# Nanobody mutations at the interface with a chlamydial YopX domain protein

The target was a YopX protein domain-containing protein from Chlamydiia.

Target sequence: MNITHYTGYFHDGTLLKIDHRDNRIVFTLESAEVDPLEIGDKSILSQSNTLFGKLHLNEIKSIKVDPQPCKKMLCKTHDSGEILDLEVSSGKIFLLISWADYPPKPETNDVSSIEIEAEHIYWENMPSAKGYKFRR

Starting nanobody, numbered sequentially: QVKLEESGGGLVQAGRSLRLSCAASEHLLRIFLMGWFRQAPGKERESVAVIILRIGDTSYADSVKGRFTISRDNAKKTLYLQMNSLKPEDTAVYYCAATKKPPREFDSWGQGTQVTVSS

Co-folded model of the target and the binder:
Amino acid sequence: MNITHYTGYFHDGTLLKIDHRDNRIVFTLESAEVDPLEIGDKSILSQSNTLFGKLHLNEIKSIKVDPQPCKKMLCKTHDSGEILDLEVSSGKIFLLISWADYPPKPETNDVSSIEIEAEHIYWENMPSAKGYKFRR
Amino acid sequence: QVKLEESGGGLVQAGRSLRLSCAASEHLLRIFLMGWFRQAPGKERESVAVIILRIGDTSYADSVKGRFTISRDNAKKTLYLQMNSLKPEDTAVYYCAATKKPPREFDSWGQGTQVTVSS
Repeated sequence: MNITHYTGYFHDGTLLKIDHRDNRIVFTLESAEVDPLEIGDKSILSQSNTLFGKLHLNEIKSIKVDPQPCKKMLCKTHDSGEILDLEVSSGKIFLLISWADYPPKPETNDVSSIEIEAEHIYWENMPSAKGYKFRR
Repeated sequence: QVKLEESGGGLVQAGRSLRLSCAASEHLLRIFLMGWFRQAPGKERESVAVIILRIGDTSYADSVKGRFTISRDNAKKTLYLQMNSLKPEDTAVYYCAATKKPPREFDSWGQGTQVTVSS
């Protein structure tokens, strides 16, 4: 599945998890609700009518956060994020995130722009994922 | 709106354990966020534990960390709160809450179950 054809559905979607290990980053993402009639192939949608899965970035070349170079491993500092924009091209992604925290944490108003260059970028579509289990 | 029904409350001696259950009217994967809240007489409702159902990430109030565990069983459409090492301060009505839509506003609530911890 080529995610570049579907990035528009991620506006108002959710960044759920960031896994950054060595030279790899994996974002767990969920789109806004999709009208099944627009998508053609309903089998790519979750039970909630969303695109749910993982965006894999291998062999990271650069990371910029709020256009500053980032030297540290990315980690999720908030409970989740609302995706304001997702752009995916060959070797590059852009995410604009409005962060969210849940009780007992106080509310946050933090926003981040994240730009990453990587050698390989691909989408792992997970329409049947149970949401509480991830393979290790 | 999700219908939520709590059970498992009761009278228990300090130092003992109790498990609360919350039955949901929908499959848990259609729910974004669930949690447990409690309200003692004369006090404001406070959050106890929250789980993001799609990824299993949990968060706890400082007063219950290490003693309480939130969990779920998707097949049974049930959220749990395991409460260990109970203290008289844990006495409250416990509510299950949910929302289907991020961000954080809980819009579905159960009627509550009473937990009373005696010395």

All structures were computed rather than measured, and each mutation's effect was inferred from the predicted quality of the interface.

## CDR3 and the CDR2 contacts near target Asp79

The first design combined p.Pro102Val and p.Phe106Tyr in CDR3, where the proline grazed target Thr14 and Tyr102 and the phenylalanine packed against target Pro103. It underperformed the starting sequence in silico. Val102 remained peripheral and Tyr106 hardly reached target Pro103, although framework Ser47 gained contacts with target Pro103 and Pro104. The added hydroxyl may have suited the nonpolar proline ring poorly.

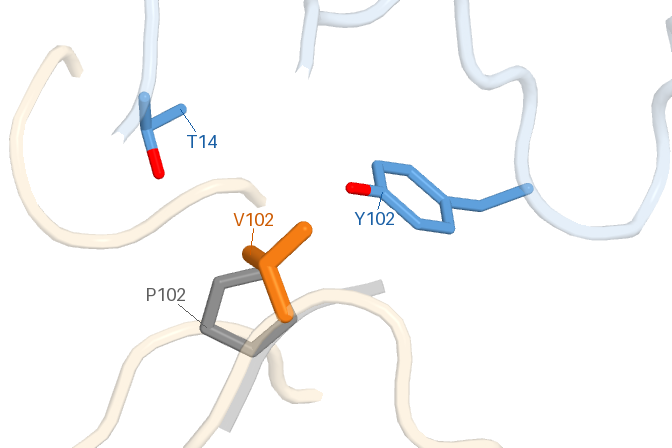
Mutation p.Pro102Val near target Thr14 and Tyr102, with the old side chain in gray, the new one in orange and target residues in blue. Only one of the repeated predictions is pictured each time, with dashes for its possible hydrogen bonds; only those that persist from model to model count as bonds in the text.

In CDR2, p.Leu53Ala shortened a side chain that brushed target Tyr132, and p.Asp57Tyr replaced one that formed a salt bridge with target Lys76. This design also underperformed in silico. Ala53 made no lasting contact, while Tyr57 packed against and hydrogen-bonded to target Asp79. Losing the salt bridge, along with some packing by binder Ile52, Arg54 and Phe106, probably outweighed the gains.

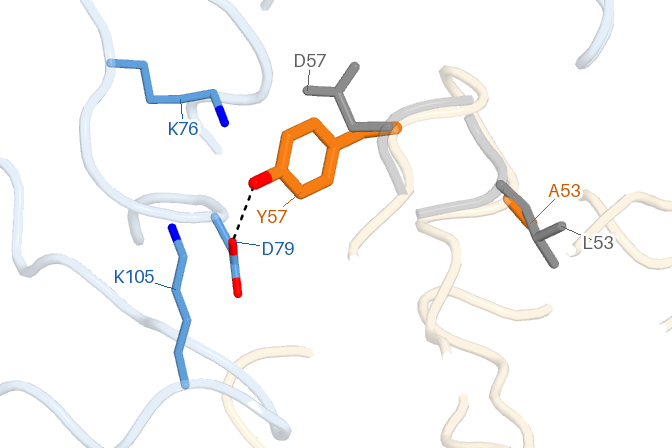
Mutations p.Asp57Tyr and p.Leu53Ala with target Lys76, Asp79 and Lys105.

Next, p.Asp57Gln altered the same salt bridge, and p.Ser59Asp changed a serine at the fringe of target Pro103 and Pro104. The pair outperformed the starting sequence in silico and became the parent sequence. Gln57 hydrogen-bonded to both target Lys76 and Asp79, plausibly because a neutral amide can serve as both acceptor and donor. Asp59 packed against target Pro104, despite lying near the like charge of target Asp79. In CDR3, Pro102 and Pro103 now packed against target Thr14 and Glu82, respectively.

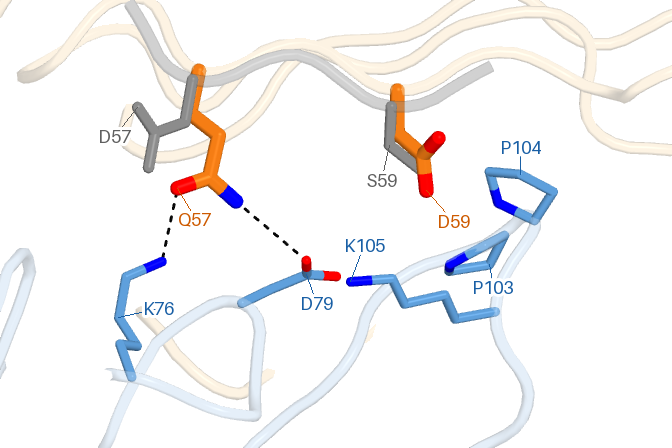
Mutations p.Asp57Gln and p.Ser59Asp with target Lys76, Asp79, Pro103, Pro104 and Lys105.

## CDR2 and the surface around target Leu16

The mutation p.Ile55Leu reshaped a side chain resting on target Leu16, while p.Glu105Tyr removed a negative charge close to target Glu107. In silico, the design underperformed the parent sequence. Leu55 kept its contact and Tyr105 packed against and hydrogen-bonded to target Glu107, though binder Arg54 lost its packing on target Glu30. These mostly favorable contacts did not readily explain the result.

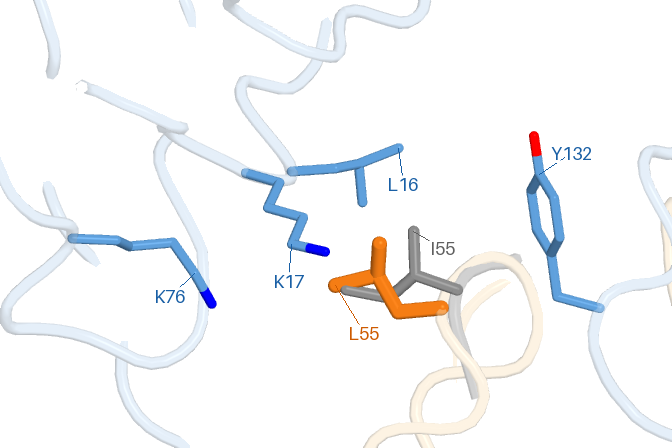
Mutation p.Ile55Leu with target Leu16, Lys17, Lys76 and Tyr132.

Another design paired p.Leu53Gln, at the slight contact with target Tyr132, with p.Asp59Trp, at the contact with target Pro104. It underperformed by a wide margin in silico, and no reliable complex was predicted. Tryptophan may have been too large for a site that had accommodated serine and aspartate.

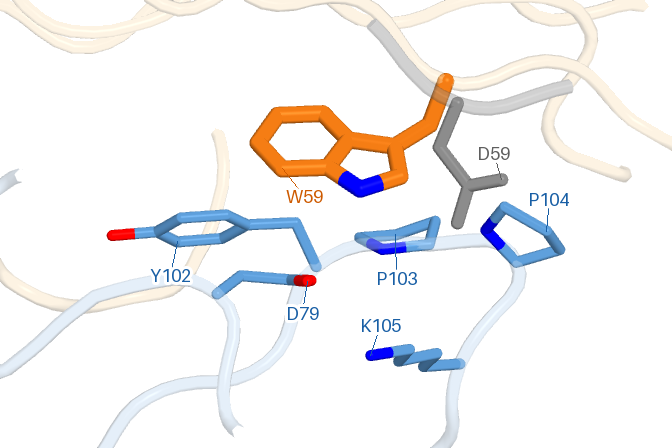
Mutation p.Asp59Trp with target Asp79, Tyr102, Pro103, Pro104 and Lys105.

The mutations p.Ile52Lys and p.Ile55Tyr replaced two isoleucines, the first packed against target Asp79 and Tyr102, the second against target Leu16. Together they greatly underperformed the parent sequence in silico. The binder's placement became uncertain, perhaps because a charged chain and a bulky ring could not reproduce the compact hydrophobic packing.

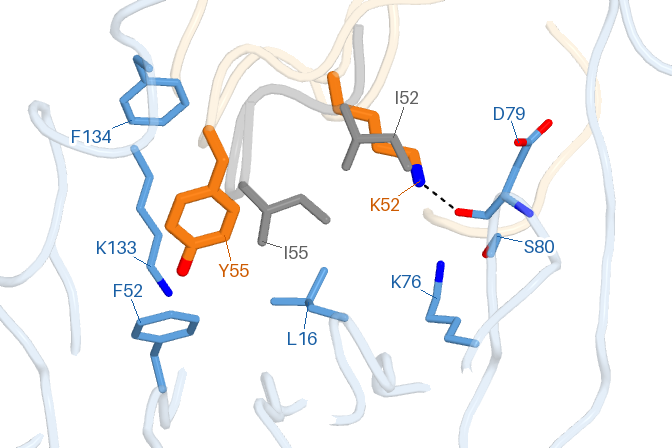
Mutations p.Ile52Lys and p.Ile55Tyr with target residues including Leu16, Phe52, Lys76 and Asp79.

## Residues surrounding target Tyr102

In CDR1, p.Phe32Val removed a ring lying against target Thr14 and Tyr102; it was combined with p.Pro102Asn, at the CDR3 contact with target Thr14. The design underperformed severely in silico and gave no dependable binding geometry. Valine may have left a gap, while asparagine may have loosened the loop.

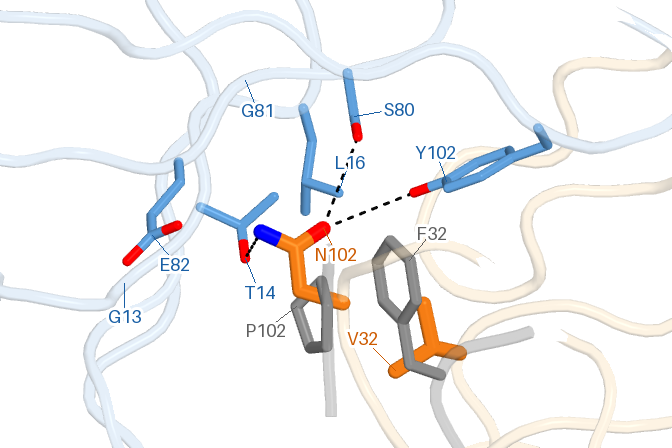
Mutations p.Pro102Asn and p.Phe32Val with target residues including Thr14, Leu16, Glu82 and Tyr102.

Binder Leu33 packed against target Tyr102, which binder Arg104 only skimmed. Introducing p.Leu33Phe and p.Arg104Glu produced a design that fell far short of the parent sequence in silico. Its contacts could not be assigned with confidence. Crowding at position 33 was one possible cause, and repulsion between the new glutamate and target Glu107 was another.

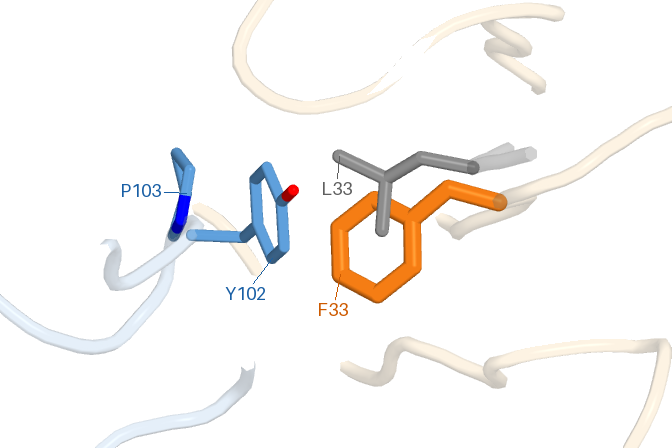
Mutation p.Leu33Phe with target Tyr102 and Pro103.

The combination of p.Ile52His and p.Gln57Tyr changed both the packing on target Asp79 and Tyr102 and the hydrogen bonds to target Lys76 and Asp79. It underperformed heavily in silico. No convincing pose emerged, possibly because two rigid rings fitted poorly around the same aspartate.

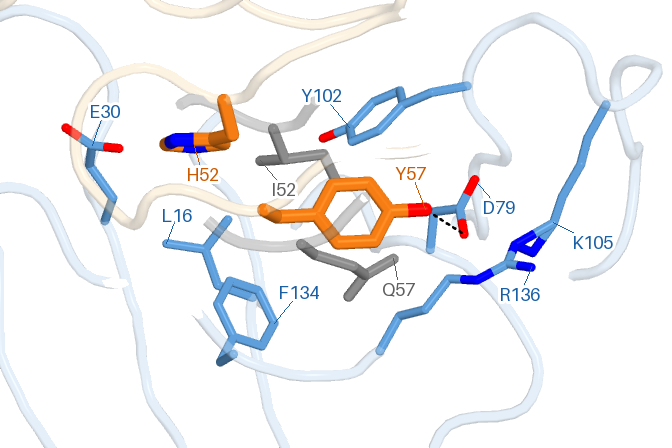
Mutations p.Gln57Tyr and p.Ile52His with target residues including Leu16, Asp79, Tyr102 and Lys105.

With p.Phe32Tyr, the ring against target Thr14 and Tyr102 gained a hydroxyl, and p.Gly56His added a side chain at a CDR2 position without stable target contact. Large underperformance followed in silico, with the complex left unresolved. The hydroxyl may have been hard to bury, or the loop may have needed glycine's backbone freedom.

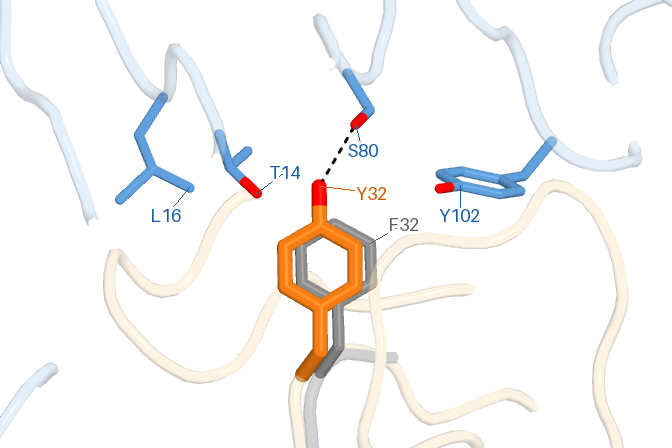
Mutation p.Phe32Tyr with target Thr14, Leu16, Ser80 and Tyr102.

## CDR1 and the charged contacts of CDR2 and CDR3

The mutation p.Leu29Trp enlarged a CDR1 residue whose backbone hydrogen-bonded to target Ser48, and p.Pro103Val replaced the CDR3 proline against target Glu82. This design outperformed the parent sequence in silico and took its place. Trp29 packed against target Gln47, probably offering it a broader surface, while Val103 only grazed target Tyr102. Binder Phe32 now reached target Leu16, Val50 packed against target Pro103, and Pro102 exchanged its Thr14 contact for a backbone hydrogen bond to target Tyr102. Either mutation could have driven the gain.

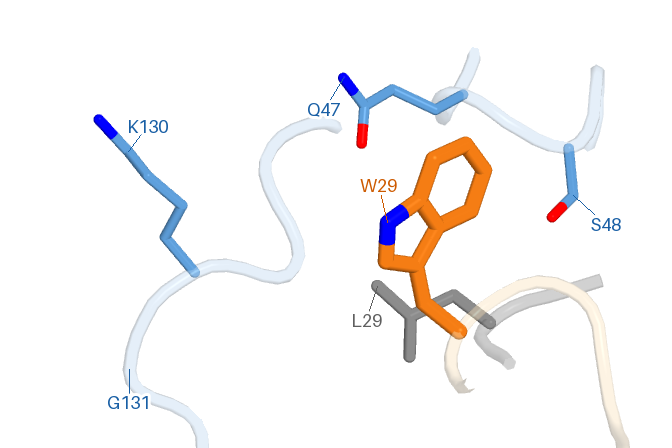
Mutation p.Leu29Trp with target Gln47, Ser48, Lys130 and Gly131.

Binder Arg54 packed against target Leu16 and Phe52, formed a salt bridge with Glu30 and hydrogen-bonded to Ser46, while binder Gln57 bridged target Lys76 and Asp79. A design carrying p.Arg54Lys and p.Gln57Arg greatly underperformed the new parent sequence in silico. Lys54 kept the salt bridge but lost target Leu16 and Ser46. Arg57 paired with target Asp79, but lost Lys76 and approached the positive Lys105. Charge pairing alone apparently could not replace the original contacts.

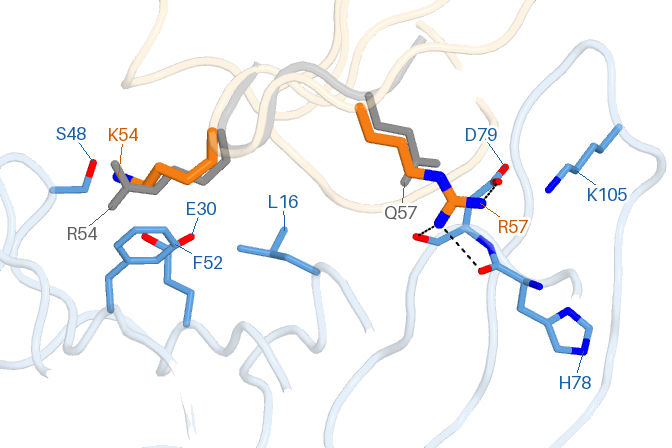
Mutations p.Arg54Lys and p.Gln57Arg with target residues including Leu16, Glu30, Phe52, Asp79 and Lys105.

Next, p.Phe32Leu replaced the ring against target Leu16 and Tyr102, and p.Asp59Ala removed a side chain that packed against target Pro104 and by now formed a salt bridge with Lys105. In silico, the pair underperformed drastically and yielded no trustworthy pose. Loss of the flat aromatic surface, the salt bridge or both could have been responsible.

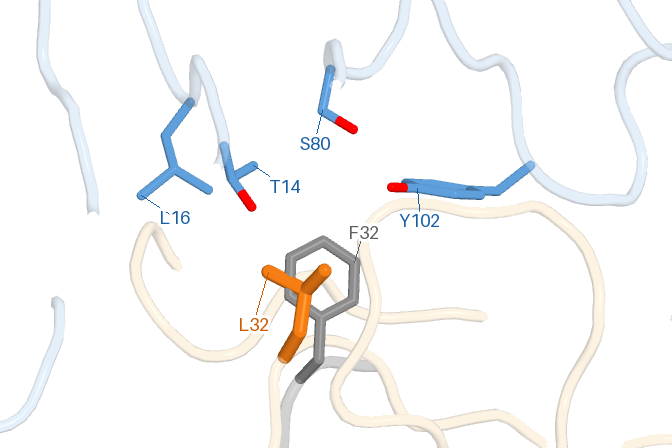
Mutation p.Phe32Leu with target Thr14, Leu16, Ser80 and Tyr102.

Binder Arg104 now hydrogen-bonded to the backbone of target Asp101 and Lys105 and packed against Pro103, Pro106 and Glu107; binder Phe106 also rested on target Pro103. The mutations p.Arg104Phe and p.Phe106Trp together underperformed by a large margin in silico. Phe104 retained some packing but could not donate side-chain hydrogen bonds, a likely source of the decline. Trp106 scarcely met target Pro103, and the contacts gained earlier by binder Val50 and Pro102 disappeared.

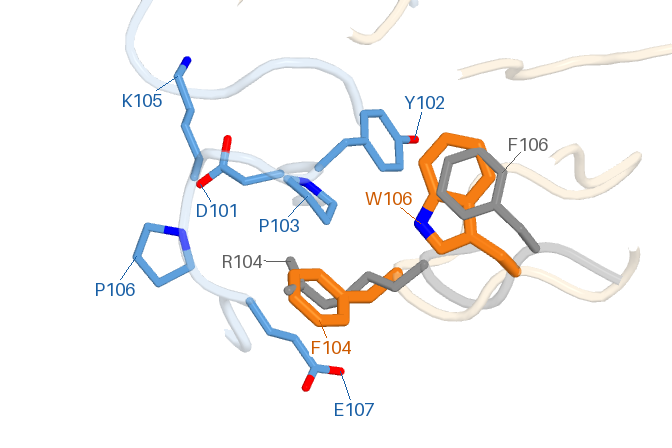
Mutations p.Arg104Phe and p.Phe106Trp with target Asp101, Tyr102, Pro103, Lys105, Pro106 and Glu107.

## The CDR1 rim and the hydrophobic center

The mutations p.Arg30Leu and p.Val103Ser changed two peripheral residues, the arginine lightly touching target Gln47 and Ser48 and the valine grazing target Tyr102. The design outperformed the parent sequence in silico, and both mutations were carried forward. Leu30 joined Trp29 against target Gln47, while Ser103 remained marginal. Closer packing at this rim may have helped, although binder Val50, Pro102 and Phe106 each lost contacts.

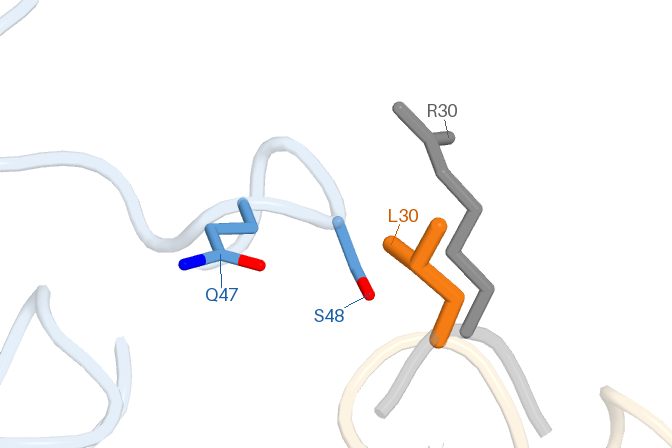
Mutation p.Arg30Leu with target Gln47 and Ser48.

A further design combined p.His27Ser, at a faint CDR1 contact with target Gln47, and p.Ile52Tyr, at the packing on target Asp79 and Tyr102. It underperformed the updated parent sequence sharply in silico, without a credible docked arrangement. As with lysine and histidine, a larger and more polar residue may have fitted position 52 poorly.

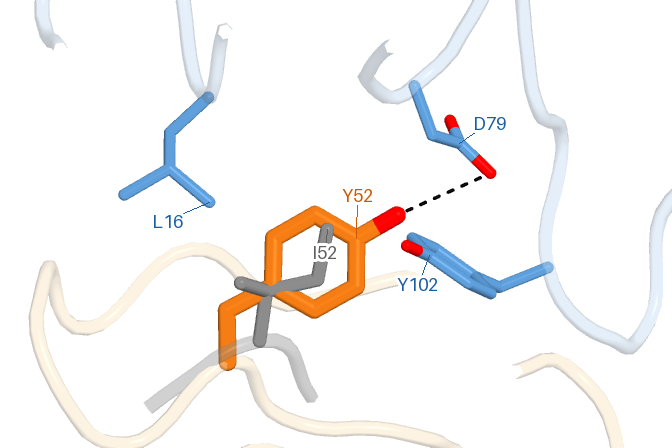
Mutation p.Ile52Tyr with target Leu16, Asp79 and Tyr102.

The mutation p.Phe32Ile replaced the ring spanning target Thr14, Leu16 and Tyr102, while p.Val50Tyr enlarged a CDR2 residue at the edge of target Pro103 and Pro104. This design, too, underperformed greatly in silico, and its orientation was uncertain. Isoleucine probably could not mimic phenylalanine's shape, and tyrosine may have crowded the target's prolines.

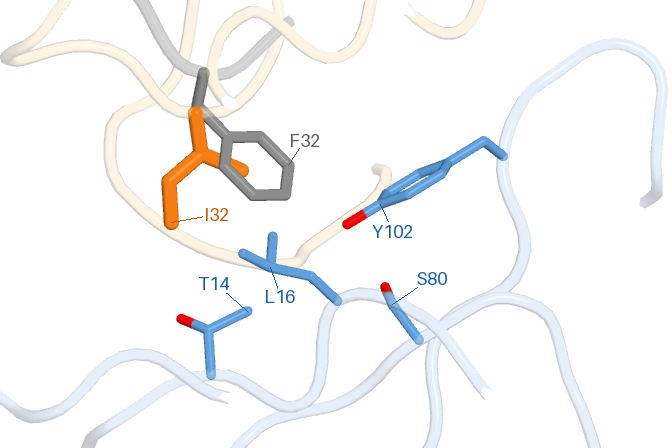
Mutation p.Phe32Ile with target Thr14, Leu16, Ser80 and Tyr102.

## The interface as a whole

The best design carried p.Leu29Trp, p.Arg30Leu, p.Asp57Gln, p.Ser59Asp and p.Pro103Ser relative to the starting sequence. It far outperformed that sequence in silico, with a confidently predicted interface.

Final sequence: QVKLEESGGGLVQAGRSLRLSCAASEHLWLIFLMGWFRQAPGKERESVAVIILRIGQTDYADSVKGRFTISRDNAKKTLYLQMNSLKPEDTAVYYCAATKKPSREFDSWGQGTQVTVSS

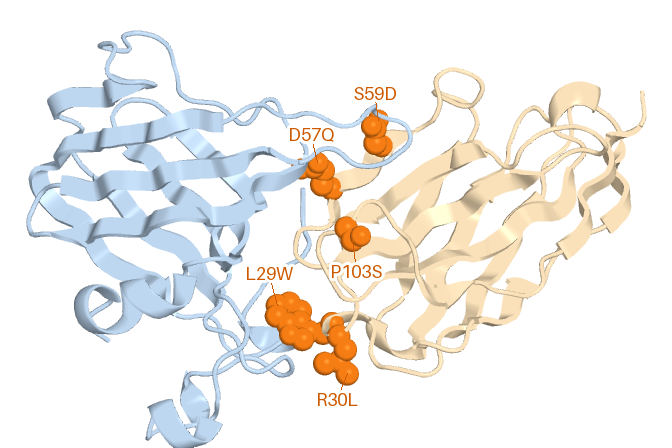
The final complex, with the target in pale blue, the binder in pale orange and side chains that differ from the start as orange spheres.

Because mutations were always paired, preferences at individual positions remained inferences. The predictions favored a hydrophobic center, with binder Phe32, Leu33 and Ile52 against target Tyr102, and Phe32 and Ile55 against target Leu16. At the rim, they favored nonpolar Trp29 and Leu30 against target Gln47, with small framework Ser47 beside target Pro103 and Pro104.

The favored polar residues each served several partners. Binder Arg54 combined a salt bridge to target Glu30 with packing on Leu16 and Phe52, and neutral Gln57 linked target Lys76 and Asp79. Binder Asp59 met target Pro104 and Lys105, while Arg104 donated hydrogen bonds to the backbone of the target's proline-rich loop.

The predictions disfavored designs that replaced binder Phe32 even conservatively, put larger polar residues at 52, gave up either arginine at 54 or 104, or placed tyrosine or arginine at 57. Bulkier rings at binder positions 33, 50, 55, 59 and 106 likewise appeared only in designs that underperformed in silico.